The starting design is an 83-residue minibinder that lays a sheet of beta strands against a helix of the CRISPR-associated protein Csx16, from Pseudomonadota, and against the loop and strand that follow it.

Target sequence: MTIWLVTRHPGAIEWVARQGIQWDKHAAHLDPCEITAGDTVIGSLPINLAAEICNRGARYFNLSLNLPAHLRGRELDAATLTACEARLEEYIVKKVNS

Starting binder: NNNSKYTKKIGDKTYEFFLSKLPKTGDLLIFVIRFKGDDPIEPLGYFKVEDGKLALSKAFNDYKFSDEELDAVKEAYEVLKKQ

Predicted starting complex, target first:
Amino acid sequence: MTIWLVTRHPGAIEWVARQGIQWDKHAAHLDPCEITAGDTVIGSLPINLAAEICNRGARYFNLSLNLPAHLRGRELDAATLTACEARLEEYIVKKVNS
Amino acid sequence: NNNSKYTKKIGDKTYEFFLSKLPKTGDLLIFVIRFKGDDPIEPLGYFKVEDGKLALSKAFNDYKFSDEELDAVKEAYEVLKKQ
């Protein structure tokens, strides 16, 4: 069982670490072929990739936040993520048709 | 959430260090993140503090710390523990 942190953002890495969450591997971009059943993925994946890893038997935890419009597209530090109510939420994501 | 962190440049790379306490065990960890130009950021690993001494606890993606990087971890801990 491997815990993956998938993010390009230093603020997200710091924020997750400060929650006391330990991970095993980091990648800036997800390679779904590296994910096996029983793995856990923490990140902000596009919904199609989240569905793919769930289909492979992984647990998905989304780094969710309430993002004000003026912060959209900006690099956010850990303190700003906390102010935006950053949290980890588990999802099961499934593609309905295909 | 504590904003304390230590930043140091080694060559063309910038390193950020911060302390984090595990909620269940109380273990004190120091995390190391490296930045180099436009390259993707690299969390390198974390060290556990035991009896005032640092020991590598996890190296992400099998990273090998150089002697200079290890000295920087010690320096960062000395600064951060006073905050």

All structures and changes in binding described here come from computation, not experiment.

The binder's Phe18, Ser20 and Phe31 meet the target helix around Ala17, while its Phe35, Ile41 and Pro43 gather near target Pro10 and Ile13. Binder Tyr46, Lys58, Phe60 and Asn61 follow the target from Gln22 to His26. Each variant is compared with the reference, the best design so far.

What does S20I do on the binder's second strand, where Ser20 hydrogen-bonds to the backbone of target Ala17?

Prediction: Binding is expected to strengthen greatly, and S20I joins the reference. Ile20 rests against target Ala17 and Arg18. Covering this part of the helix with a nonpolar side chain seems to outweigh losing the hydrogen bond and some packing elsewhere.

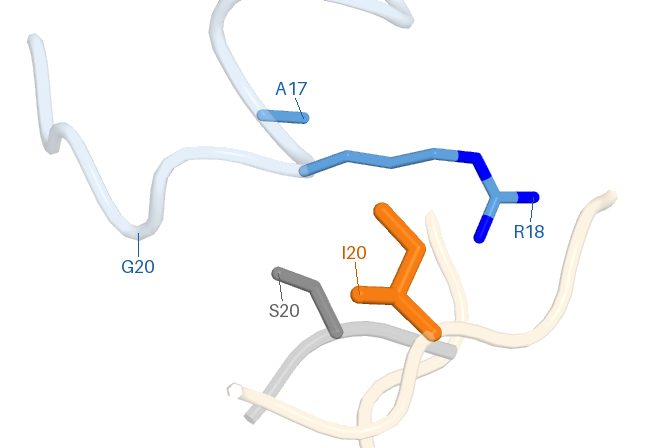
S20I beside target Ala17, Arg18 and Gly20, with the old side chain in gray, the new one in orange and target residues in blue. Each close-up shows one of several predicted models, with close polar atoms joined by dashes; the text counts only contacts that most of the models share.

Ala59, on the binder's fifth strand, only grazes target Asp24. How does A59T fare?

Prediction: The substitution is predicted to be neutral and is not kept. Threonine makes the same glancing contact.

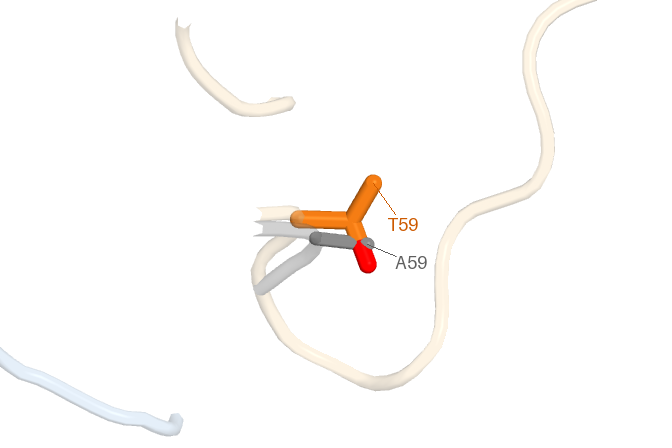
A59T, with no target residue near enough to draw.

What if I20Q puts an amide where the binder's Ile20 leans on target Ala17 and Arg18?

Prediction: This is predicted to be very harmful. Glutamine touches both residues and even hydrogen-bonds to Arg18, but that probably fails to repay the cost of drawing a polar group out of water.

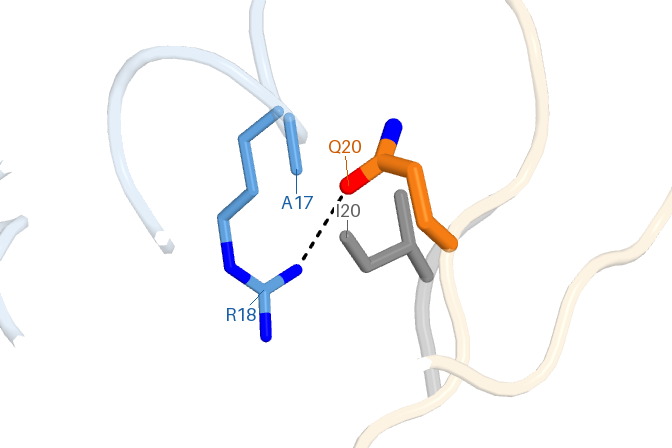
I20Q with target Ala17 and Arg18.

Phe60, on the binder's fifth strand, lies against target Trp23. What comes of adding a hydroxyl with F60Y?

Prediction: The variant is predicted to weaken binding. Tyrosine still meets Trp23, and binder Pro23 gains contact with target Gln19, so the contacts offer no clear explanation.

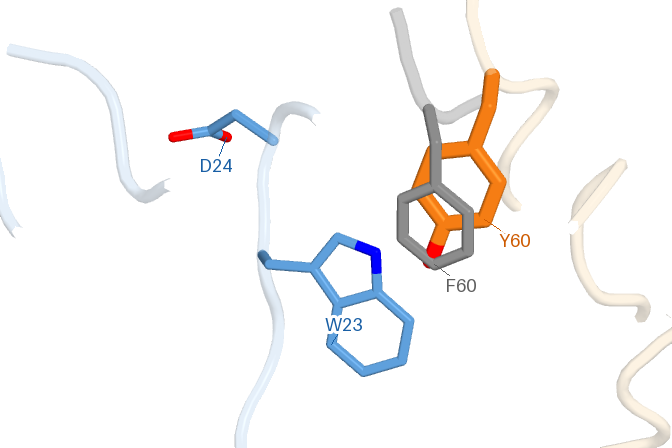
F60Y with target Trp23 and Asp24.

And F18Y, on the second strand, where the binder's Phe18 covers target Glu14 and Ala17?

Prediction: Here the computed effect is strongly deleterious. Tyr18 keeps Glu14 but loses Ala17, and the salt bridge from binder Lys5 to Glu14 disappears. Accommodating the hydroxyl may shift the ring along the helix.

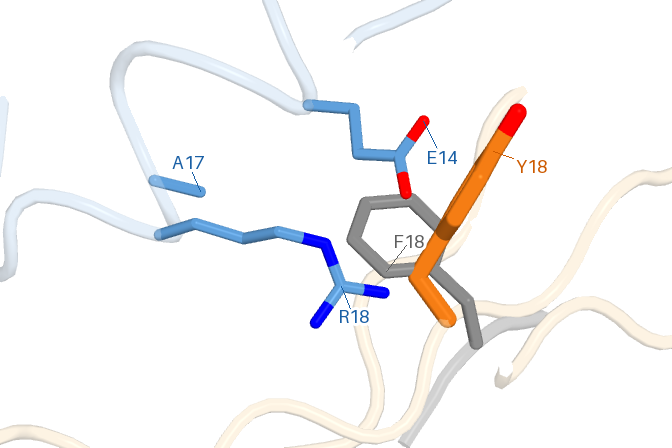
F18Y with target Glu14, Ala17 and Arg18.

From a binder loop, Ile41 nestles among target Arg8, His9, Pro10 and Ile13. What happens with I41N?

Prediction: Binding is predicted to weaken sharply. The variant cannot be placed reliably on the target, so its contacts are unknown. Asparagine is close to isoleucine in size, which suggests that this patch needs nonpolar character.

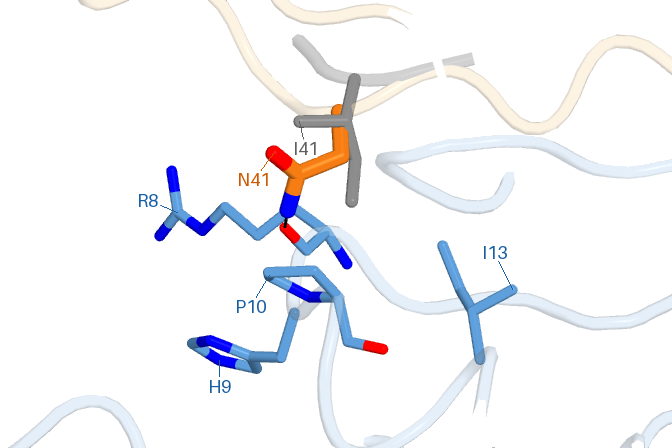
I41N with target Arg8, His9, Pro10 and Ile13.

Pro43, on the binder's fourth strand, touches target Ile13 and His26. How does P43S compare?

Prediction: It is predicted to be harmful. Ser43 stays against His26 and forms a backbone hydrogen bond to it, but lets go of Ile13. The proline ring's packing appears to be worth more than the new bond.

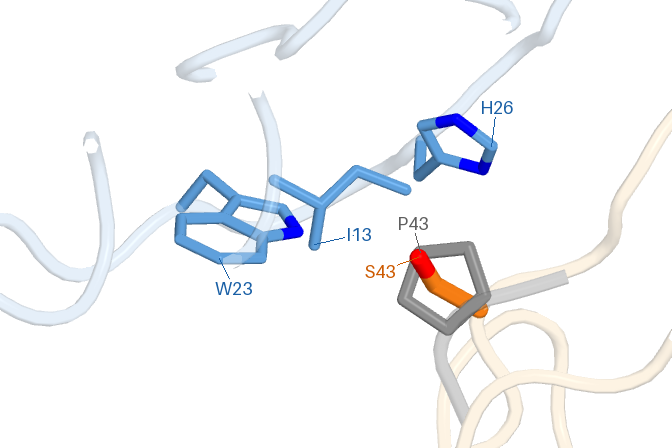
P43S with target Ile13, Trp23 and His26.

The binder's loop residue Asn61 pairs backbone to backbone with target Asp24, rests on Lys25 and hydrogen-bonds to the backbone of His26. What does N61K do?

Prediction: A large loss of binding is predicted, and no dependable arrangement of the complex emerges. Lysine is probably too long to reproduce asparagine's close bond to the target backbone, and its charge may be unwelcome beside Lys25.

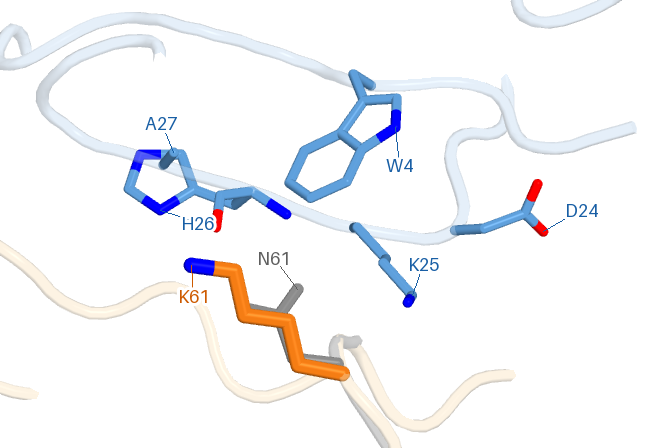
N61K overlaid on the reference's pose, with target Trp4 and Asp24 through Ala27.

What about N61H, which puts a polar ring in place of that same asparagine along target Asp24 to His26?

Prediction: This too is predicted to be highly deleterious, again leaving the binder's placement uncertain. Histidine can form hydrogen bonds, so the likely problem is its bulk or geometry.

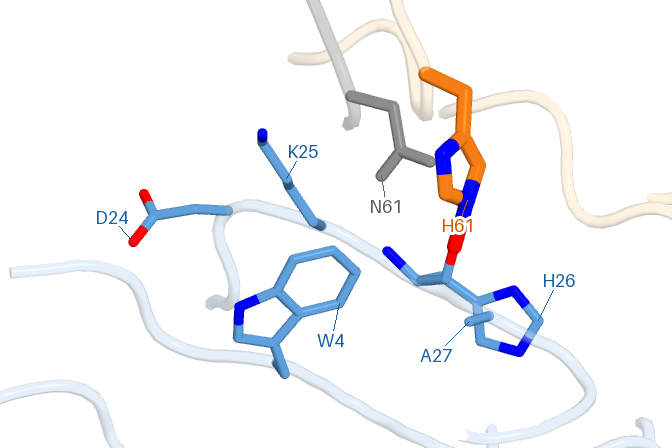
N61H with target Trp4 and Asp24 through Ala27.

How does P43Q play out, with a longer side chain replacing the binder proline that meets target Ile13 and His26?

Prediction: Modelled binding is much weaker, with no trustworthy structure to inspect. Taken with serine, this suggests a preference for a compact nonpolar residue, or for proline's restraint on the backbone.

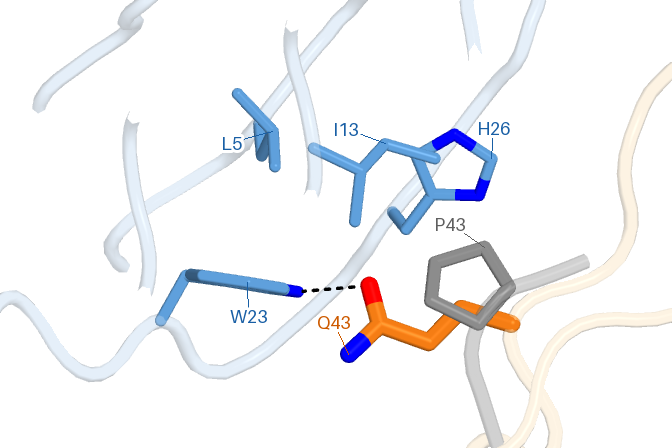
P43Q with target Leu5, Ile13, Trp23 and His26.

Phe31, on the binder's third strand, bridges target Ala17 and Trp23. What is the effect of F31M?

Prediction: The substitution is predicted to weaken binding greatly. Methionine touches target Ile13, Glu14 and Ala17 but leaves Trp23, and the polar links from binder Lys5 to Glu14 and binder Tyr46 to target Gln22 are lost. A broad, rigid ring may span helix and loop better than a flexible chain.

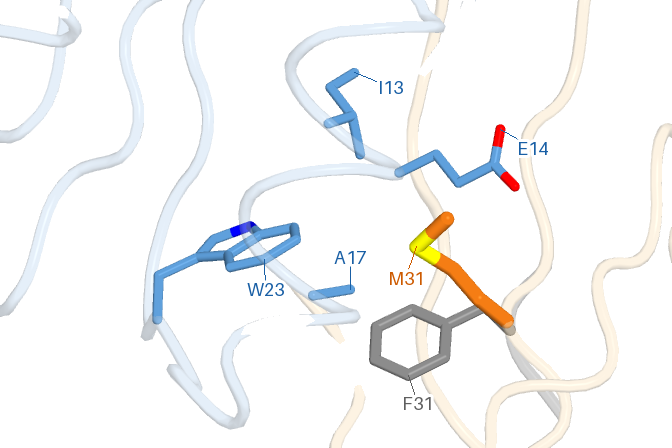
F31M with target Ile13, Glu14, Ala17 and Trp23.

What if F60I trades the binder's Phe60 ring, which contacts target Trp23, for a branched side chain?

Prediction: The change is predicted to be beneficial, so the reference becomes S20I/F60I. Ile60 reaches target Lys25 as well as Trp23. Binder Phe31, Pro43 and Tyr46 gain packing against target Ile13, Trp23 and Ala17, respectively. The smaller residue may let the sheet settle closer, offsetting the loss of the same polar links that F31M gives up.

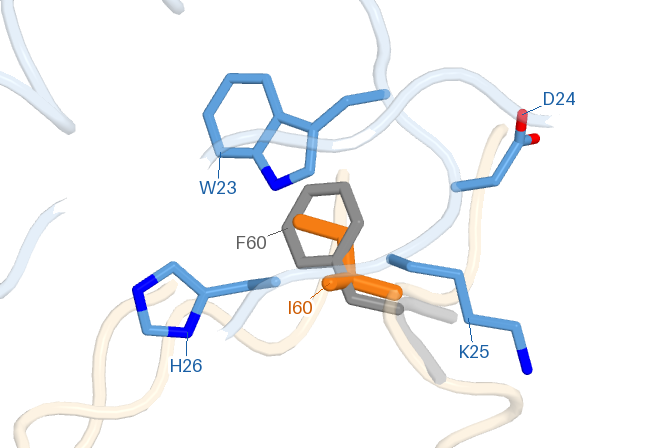
F60I with target Trp23, Asp24, Lys25 and His26.

Pro40 sits in a binder loop and just brushes target Ala28. Does P40E matter?

Prediction: It is predicted to be harmless, with no gain to carry forward. Glutamate finds no lasting partner on the target and presumably stays in water.

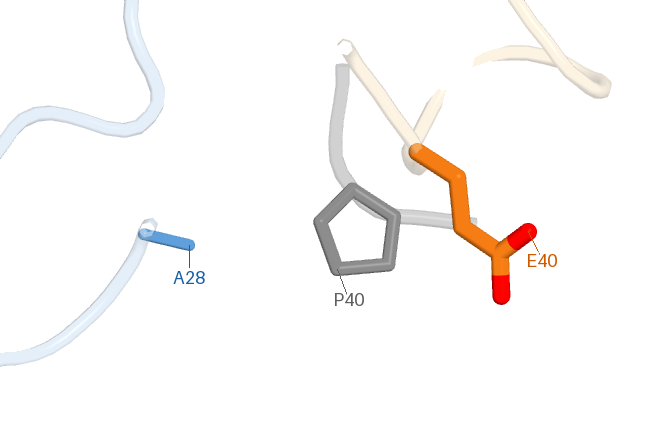
P40E with target Ala28.

The binder's Ile20 covers target Ala17 and the positively charged Arg18. What follows from a negative charge there, I20D?

Prediction: Predicted binding falls steeply. Aspartate forms a salt bridge with Arg18 but gives up isoleucine's packing. As with serine and glutamine, a polar bond seems a poor exchange for nonpolar cover.

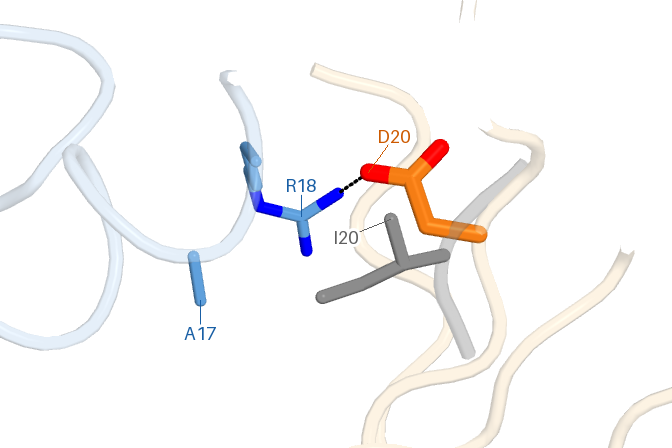
I20D with target Ala17 and Arg18.

What does N61D do to the binder asparagine that touches target Lys25 and His26 and bonds to the backbones of Asp24 and His26?

Prediction: The computed effect is neutral, and the reference keeps Asn61. Aspartate preserves the hydrogen bonds, although binder Asp62 loses its salt bridge to Lys25. Set beside lysine and histidine, this points to a need for a short hydrogen-bond acceptor.

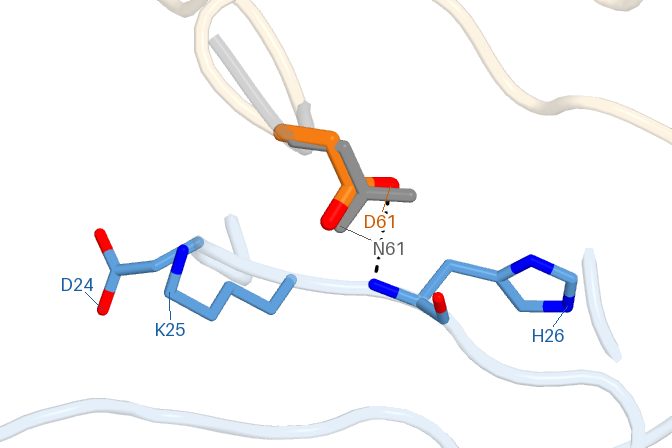
N61D with target Asp24, Lys25 and His26.

Ser57, on the binder's fifth strand, hydrogen-bonds to target Gln22. How does S57E fare?

Prediction: Binding is expected to stay about the same, so serine remains. Glutamate also bonds to Gln22, suggesting room for different polar partners.

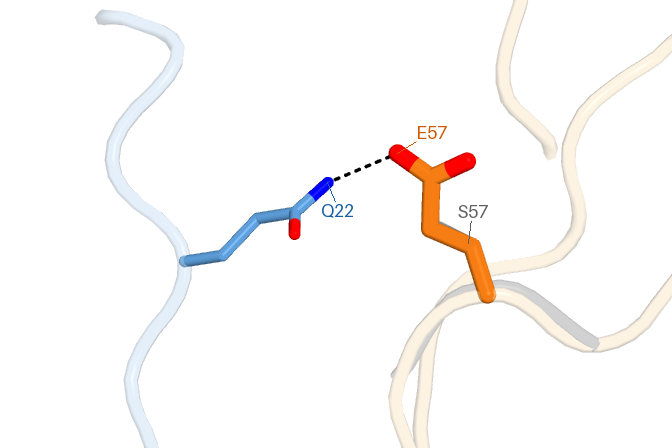
S57E with target Gln22.

On the binder's fourth strand, Tyr46 contacts target Ala17, Gln22 and Trp23 and hydrogen-bonds to the backbone of Ile21. What happens with Y46W?

Prediction: Tryptophan is predicted to be helpful, making the reference S20I/Y46W/F60I. It retains only the packing with Gln22 and Trp23. However, binder Lys58 exchanges its Trp23 contact for a hydrogen bond to the Gln22 backbone, and binder Ile60 reaches target His26. The benefit may come from how the larger ring seats its neighbors.

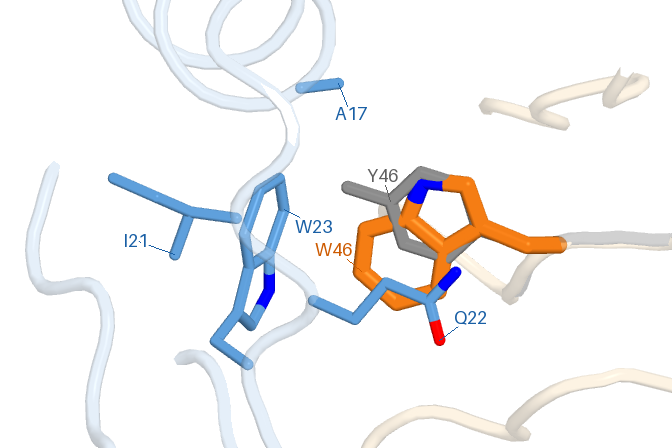
Y46W with target Ala17, Ile21, Gln22 and Trp23.

The binder's Ile60 now lies across target Trp23, Lys25 and His26. What does I60K bring?

Prediction: This variant is predicted to be severely harmful, and its position on the target is unresolved. Lysine would put a positive charge next to Lys25, in a spot that appears to favor compact hydrocarbon.

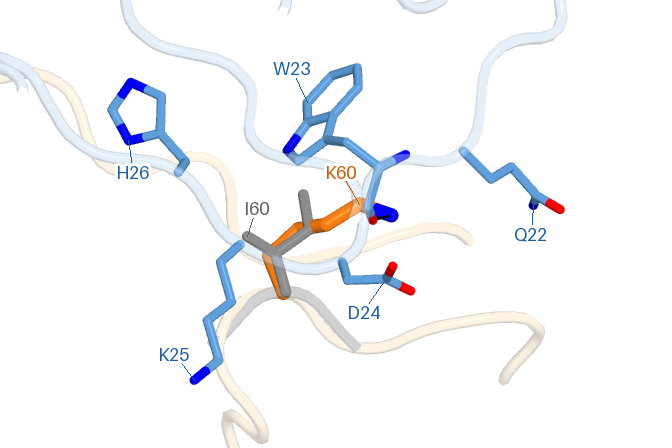
I60K with target Gln22 through His26.

Leu29, on the binder's third strand, scarcely reaches target Gln22. Does L29F change anything?

Prediction: It is predicted to be neutral, and leucine stays. The ring makes no more than marginal contact with Gln22 either.

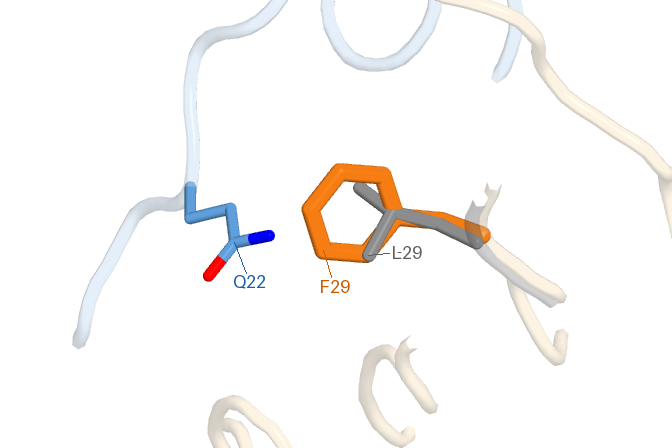
L29F with target Gln22.

The best design overall is S20I/Y46W/F60I, which has a confidently modelled interface and is predicted to bind much more strongly than the start.

Final binder: NNNSKYTKKIGDKTYEFFLIKLPKTGDLLIFVIRFKGDDPIEPLGWFKVEDGKLALSKAINDYKFSDEELDAVKEAYEVLKKQ

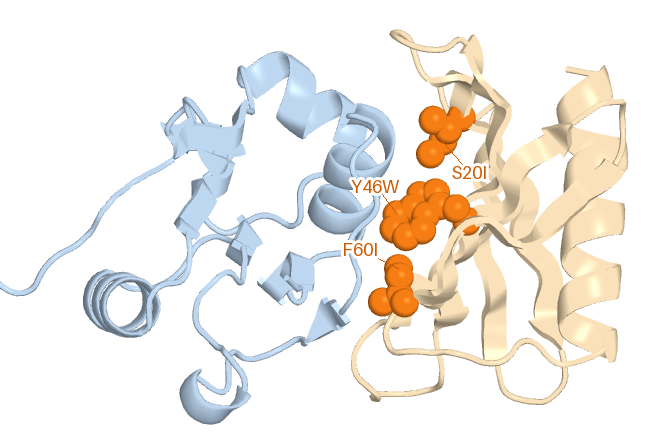
The whole final complex, with the target in pale blue, the binder in pale orange and side chains that differ from the start as orange spheres.

Against this face of Csx16, the predictions favor well-fitted nonpolar cover. Along the target helix, that means binder Ile41 over Pro10 and Ile13, phenylalanine rather than tyrosine at binder position 18 beside Glu14, and binder Ile20 over Ala17 and Arg18. Around target Trp23, they favor aromatic rings at binder positions 31 and 46, phenylalanine and tryptophan respectively, together with the compact Pro43 and Ile60. Binder position 61 calls for asparagine or aspartate to bond to the backbone of target His26. Binder positions 29, 40, 57 and 59 each tolerate the one substitution tried.

The predictions disfavor polar or charged side chains at binder positions 20, 41, 43 and 60, even where a new hydrogen bond or salt bridge forms. They also argue against a flexible replacement for the ring at 31 and a larger residue at 61.